A tyrosine on a surface loop is the hub of this site on phosphoribosylglycinamide formyltransferase from an Acidobacteriota bacterium, and all three helices of a 64-residue minibinder gather around it. Every structure and change in binding described here is a computational prediction, not an observation.

Target sequence: MSKLQKSEEREERVLAKLREICLALPGAREVRTWGHPTFQAGKKSFAVLEQYNGHLCICFKATLALQQLLIEDPRFFKSPYIGHQGWVSLIADRRPNWKEVQRLVRESHSLVSLFKPRSRMA

Starting binder: MLSDEQKHFLAQLEIALKNNAFDEDGDDSPAEVARKVLIDAVESTDNPELIRFAIDYYEKHFLQ

Predicted structure:
């Protein structure tokens, strides 16, 4: 009971901060995806709060190049099931560096919000 | 009742399917997206119940 309650309280504090970061971004909204708080720009997701292997995780989309760089740090790992799309998970069991999270989440939002430039010489 | 791990798999699958469907340059069919998710699931977990669930889900929803 006490351990579960403390874990739930940490999740709520992390979620509150993640909401602050995500919902400040243009067009962002929160939904639930199979119970997981999910942040979308339009119809595409750019951040998720979830549990994986006993860890609270902040998940965000990156380029494949950035993903490879980030996962050299053990706080990050390639997101399960969807890592091939550039998703990265950050372990948030301890207080994360929120400036770092904000920067990474803003980049994720930018990636899913971008219109790909049309070929000008098609 | 779905386990937490099964719900996580389905959540990630839904995210992958939706992001691909609404990407102007999304080239994969839903079945191709799901196959790649399944391959990642096999690489991401040692849980045989989850792997069986993921295979069964893929066969039921994407191989027909």
């Amino acid at each position: 009971m006490s351990k579960l309650q403390k874990s739930e309280e940490r999740e709520e504090r992390v979620l509150a901060k993640l909401r602050e970061i995500c919902l400040a971004l243009p067009g962002a909204r929160e939904v639930r995806t199979w119970g997981h708080p999910t942040f979308q720009a339009g119809k595409k997701s750019f951040a998720v709060l979830e549990q994986y292997n006993g860890h609270l995780c902040i998940c965000f989309k990156a380029t494949l190049a950035l993903q490879q760089l980030l996962i050299e740090d053990p706080r990050f790992f390639k997101s399960p099931y969807i890592g091939h799309q550039g998703w990265v998970s950050l372990i948030a069991d301890r207080r994360p560096n929120w400036k770092e999270v904000q920067r990474l989440v803003r980049e994720s939002h930018s990636l899913v919000s971008l219109f790909k430039p049309r070929s000008r010489m098609a | 009742m779905l386990s937490d791990e099964q719900k996580h798999f389905l959540a990630q699958l839904e995210i992958a399917l939706k992001n691909n469907a609404f990407d102007e340059d999304g080239d994969d069919s839903p079945a191709e997206v799901a196959r790649k998710v399944l391959i990642d699931a096999v690489e991401s977990t040692d849980n045989p119940e989850l792997i069986r669930f993921a295979i069964d889900y893929y066969e039921k929803h994407f191989l027909q």

That tyrosine is Tyr81. The binder's first helix also runs past target Trp34 and across strand residues Ser45, Glu50 and Trp87, while its second helix meets target Gly83 and His84. Each variant is built on the incumbent, the best design so far, and its substitutions are kept only if it takes that place.

The first variant, p.Lys36Ala in helix 2, ranks better and becomes the incumbent. Alanine rests against target His84 as lysine did, although binder Lys7 loses contact with target Trp34. The long, charged side chain appears unnecessary here.

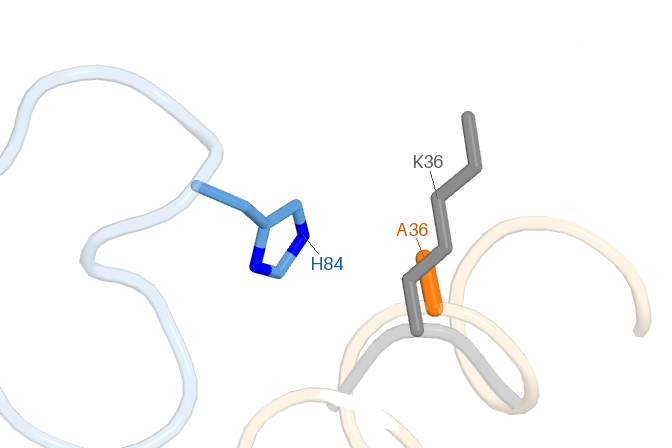
Substitution p.Lys36Ala beside target His84, with the old side chain gray, the new one orange and target residues blue. The close-ups each come from a single predicted structure, whose polar contacts are dashed; the text follows the consensus of the predictions, so the two can differ.

With p.Gln12Ile in helix 1, predicted binding is essentially unchanged. Isoleucine keeps glutamine's contacts with target Tyr81 and Ile82. Binder Ala16 now reaches Ile82, but His8 leaves target Pro80 and Val37 leaves Tyr81, possibly cancelling the gain.

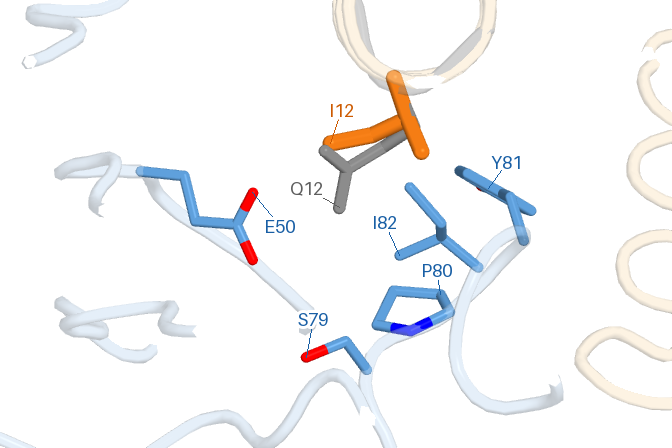
Substitution p.Gln12Ile with target Glu50, Pro80, Tyr81 and Ile82.

Substitution p.Phe22Ala, later in helix 1, ranks about the same. Alanine still touches target Lys43 and Lys44, suggesting that the phenyl ring adds little.

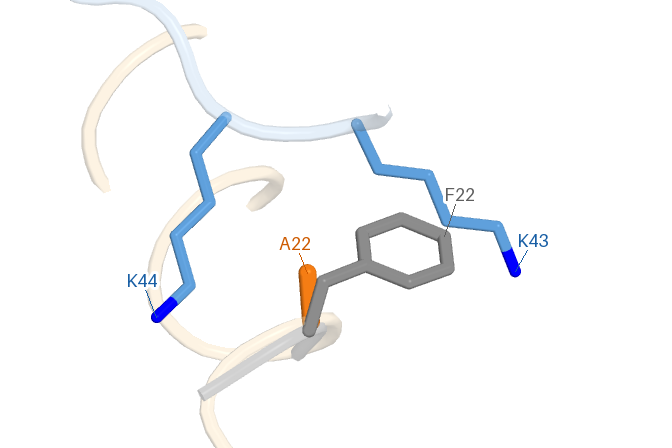
Substitution p.Phe22Ala with target Lys43 and Lys44.

For p.Ala11Pro, predicted binding is much weaker. Alanine fits against target Thr33 and Trp34; proline keeps only Trp34, and binder Leu2 loses that tryptophan. Lacking a backbone amide hydrogen, proline probably distorts helix 1.

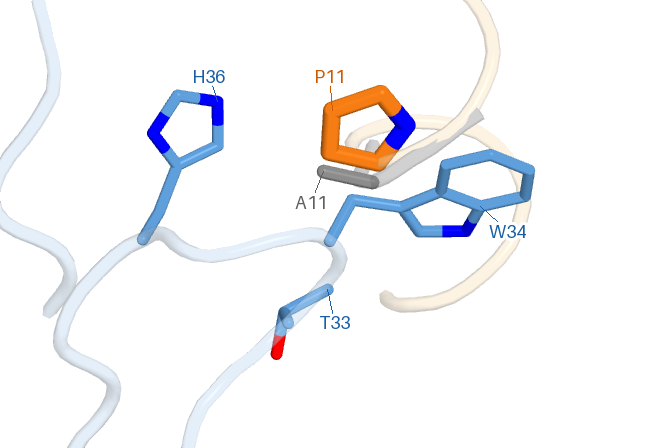
Substitution p.Ala11Pro with target Thr33, Trp34 and His36.

The combination of p.Leu10Phe, p.Glu14Gly and p.Asp25Glu ranks far worse. Phenylalanine still lies on target Trp34, but glycine gives up glutamate's hydrogen bond to Trp34 and its packing on target Thr33. Loop position 25 has no stable contact either way. Binder Lys18 gains target Lys43 but nears the like charge of Arg29, and binder Asp40 loses its bond to the Tyr81 backbone. Losing Glu14 is a plausible cause, though no substitution is tested separately.

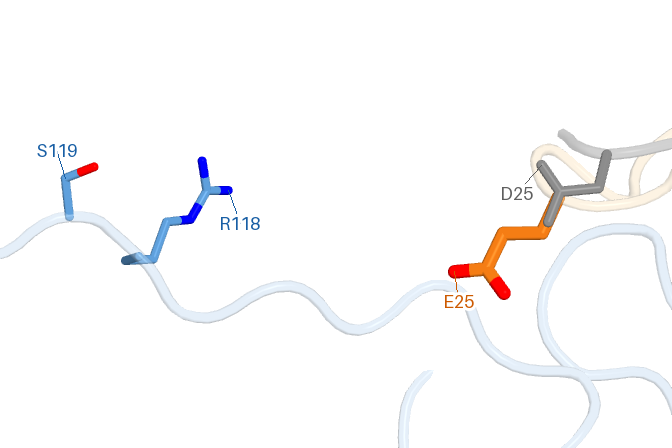
Substitution p.Asp25Glu with target Arg118 and Ser119.

Together, p.Phe9Ala, p.Glu24Met and p.Val37Thr are computed to be highly unfavorable, and the binder cannot be placed reliably. Phe9 and Val37 both lay against target Tyr81, whereas Glu24 had no lasting contact. Thinning the nonpolar surface around the tyrosine may be responsible, but the effects cannot be separated.

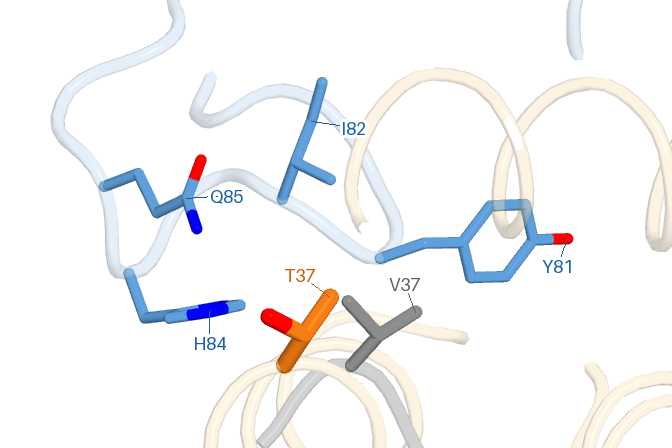
Substitution p.Val37Thr, laid onto the incumbent's pose, with target Tyr81, Ile82, His84 and Gln85.

Next, p.Glu5Met leaves the ranking about level. Glutamate in helix 1 only grazes target Tyr81 and methionine finds no stable partner, so the position seems peripheral.

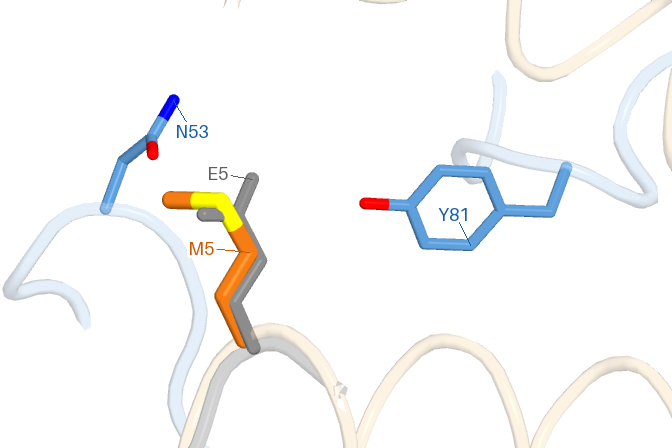
Substitution p.Glu5Met with target Asn53 and Tyr81.

Substitution p.Leu10Asn is predicted to weaken binding. Asparagine still meets target Trp34 and binder Lys7 regains it, but binder Asp40 loses its bond to the backbone of target Gly83. A small polar amide is probably a poorer partner for the indole ring than leucine, and it favors a helix less.

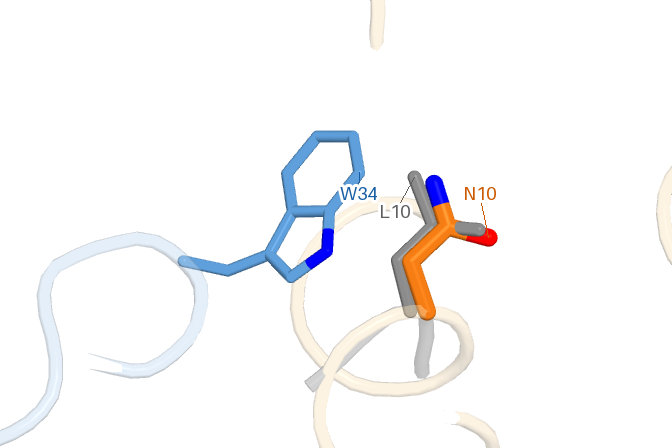
Substitution p.Leu10Asn with target Trp34.

Back in helix 2, p.Ala36Leu ranks worse. Leucine only brushes target His84, which alanine sat against, and binder Asp40 loses its bond to the Tyr81 backbone. Since lysine also trails alanine, this spot appears to prefer a small side chain.

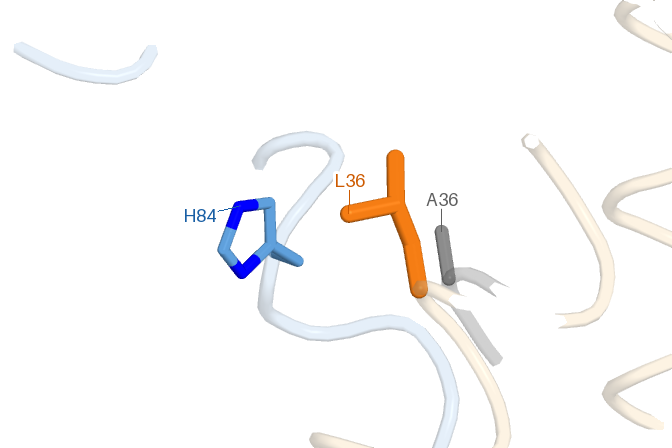
Substitution p.Ala36Leu with target His84.

A variant carrying p.Gln12Gly, p.Ile15Pro and p.Asn19Tyr ranks far worse, with no dependable binding position. Previously Gln12 touched target Tyr81 and Ile82, Ile15 lay on Ser45 and Trp87, and Asn19 met Lys44 and hydrogen-bonded to the Ser45 backbone. Glycine and proline may destabilize helix 1, and tyrosine removes the bonding amide, but individual blame cannot be assigned.

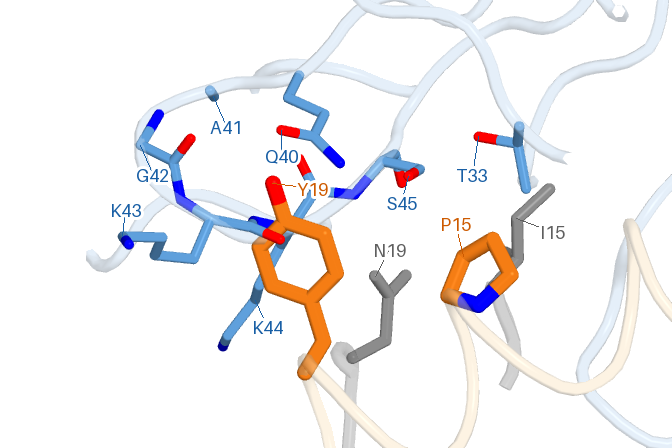
Substitutions p.Asn19Tyr and p.Ile15Pro, laid onto the incumbent's pose, with target Thr33, Lys43, Lys44 and Ser45.

Predicted binding is weaker with p.Gln12Tyr. Tyrosine retains target Tyr81 and Ile82 and adds packing and a hydrogen bond with Glu50, while binder Lys7 returns to Trp34. These gains do not explain the result; the rigid ring may be awkward to accommodate.

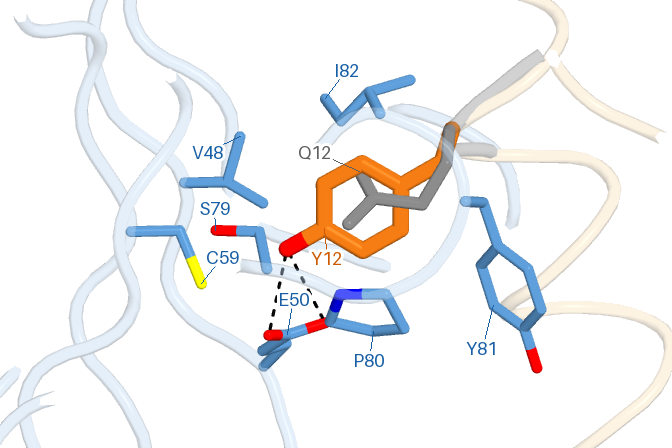
Substitution p.Gln12Tyr with target Val48, Glu50, Tyr81 and Ile82.

At the same position, p.Gln12Met is predicted to strengthen binding and gives a new incumbent. Methionine keeps target Tyr81 and Ile82. Elsewhere, binder Lys7 meets Trp34, Ala11 reaches target His36, and the backbone of binder Ser44 bonds to target Tyr52. A flexible, nonpolar chain may settle here more easily than polar glutamine, branched isoleucine or bulky tyrosine.

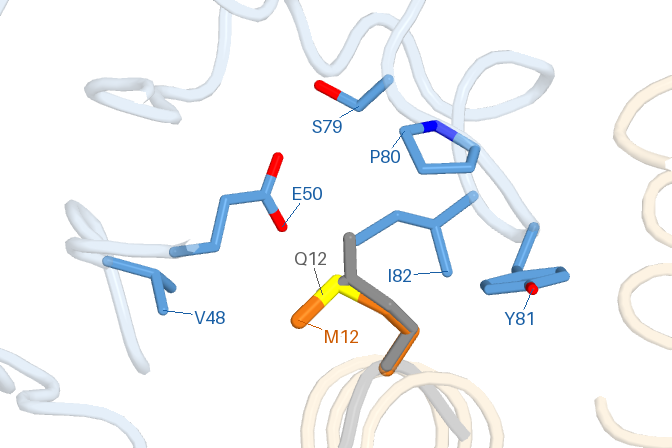
Substitution p.Gln12Met with target Val48, Glu50, Tyr81 and Ile82.

Combining p.Ile15Trp, p.Glu24Asn and p.Val37Phe makes predicted binding far weaker and leaves the binder's placement uncertain. Large rings replace Ile15, which faced target Ser45 and Trp87, and Val37, which faced Tyr81; Glu24 had no steady partner. Crowding is plausible at either enlarged position.

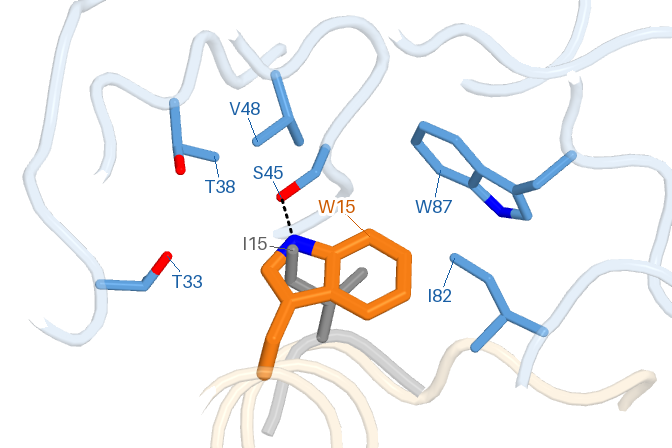
Substitution p.Ile15Trp with target Thr33, Ser45, Val48 and Trp87.

On its own, p.Ile15Phe ranks far worse. The ring adds target Thr33, Val48 and Ile82 to Ser45 and Trp87, but the binder shifts. Its Leu2 and Lys7 leave Trp34, and its His8 loses a hydrogen bond to target Glu50. The ring seems too large for the space, gaining local contacts at the expense of the wider fit.

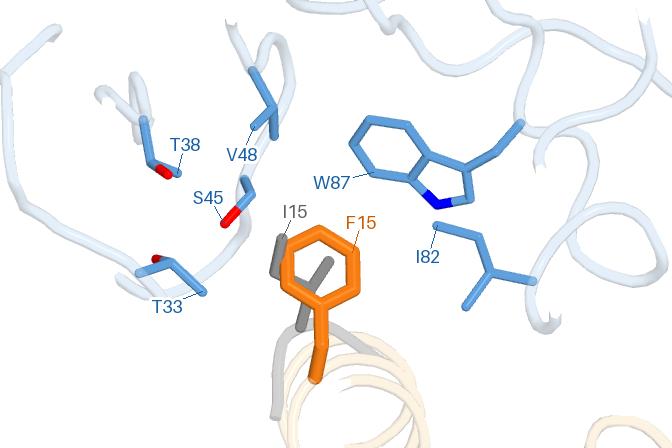
Substitution p.Ile15Phe with target Thr33, Ser45, Val48, Ile82 and Trp87.

The set p.Lys18Thr, p.Phe22Tyr and p.Ser44Thr is computed to be favorable and becomes the incumbent. Lys18 skimmed target Lys43 and Lys44, and threonine skims only Lys43. Tyr22 lies against both lysines, as phenylalanine did. In helix 2, Thr44 keeps target Pro80 but loses serine's packing on Tyr81 and its hydrogen bonds with Tyr52 and the Tyr81 backbone. Contacts alone do not account for the improvement. Removing a positive charge near the target's lysines may help, but the credit belongs to the set.

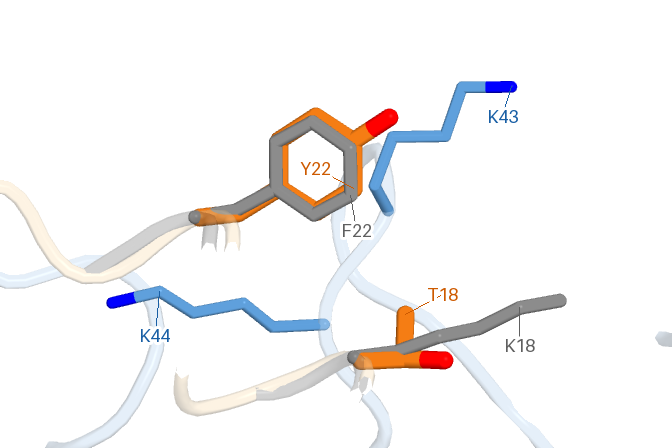
Substitutions p.Phe22Tyr and p.Lys18Thr with target Lys43 and Lys44.

With p.Ser3Thr, p.Pro30Asp and p.Asp40Ala, the design ranks far worse and has no trustworthy docking position. Ser3 and Pro30 made no stable target contact. Asp40 hydrogen-bonded to the backbone of target Tyr81, Gly83 and His84, and to the His84 side chain, which alanine's methyl group cannot do. That loss is the likeliest cause, although replacing Pro30 could also disturb helix 2.

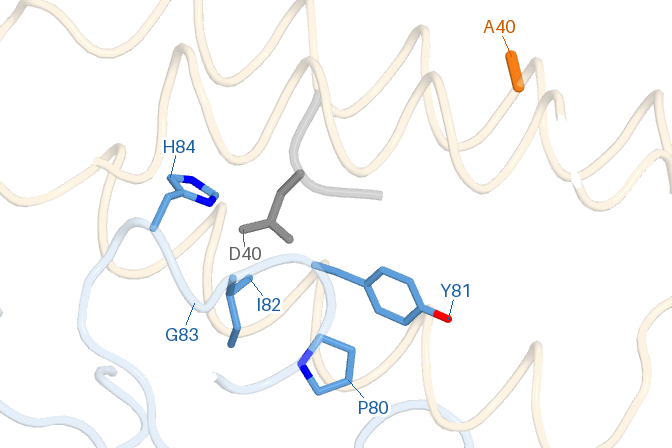
Substitution p.Asp40Ala, laid onto the incumbent's pose, with target Tyr81, Gly83 and His84.

Substitution p.Leu2Ile makes no clear difference to predicted binding, so leucine stays. Either side chain reaches target Trp34 from the binder's N-terminal loop, suggesting that the exact aliphatic shape matters little.

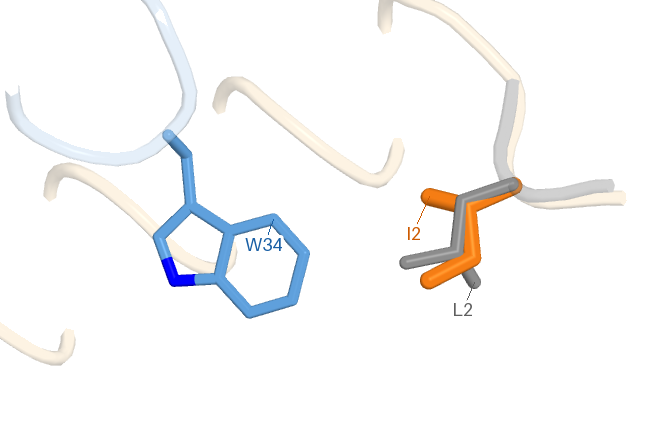
Substitution p.Leu2Ile with target Trp34.

The best design overall carries p.Gln12Met, p.Lys18Thr, p.Phe22Tyr, p.Lys36Ala and p.Ser44Thr. It ranks far better than the start, and its confidently predicted interface also includes a salt bridge from binder Asp25 to target Arg120.

Final binder: MLSDEQKHFLAMLEIALTNNAYDEDGDDSPAEVARAVLIDAVETTDNPELIRFAIDYYEKHFLQ

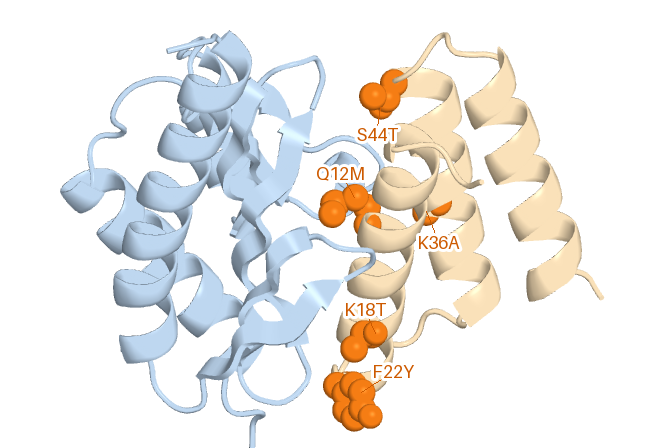
The final complex, with the target pale blue, the binder pale orange and side chains that differ from the start as orange spheres.

The predictions favor a binder that surrounds target Tyr81 with nonpolar side chains, here Phe9, Met12, Val37, Ala41 and Leu50, with flexible methionine the best tested at position 12. Against the target's Tyr81–His84 stretch, they favor a hydrogen-bond acceptor such as Asp40, with a small residue nearby at position 36. Target Trp34 is best served by aliphatic residues at binder positions 2 and 10, alanine at 11 and a polar partner such as Glu14. A medium-sized Ile15 suits target Ser45 and Trp87, while binder His8 and Asn19 bond to Glu50 and the Ser45 backbone. The case for Glu14, Asp40, Phe9, Val37 and Asn19 rests on contacts and combined variants only. Binder positions 5 and 22 appear tolerant. The predictions argue against proline within helix 1, aromatic rings at 12 or 15, bulk at 36, a small polar residue at 10 and, more tentatively, positive charge facing target Lys43 and Lys44.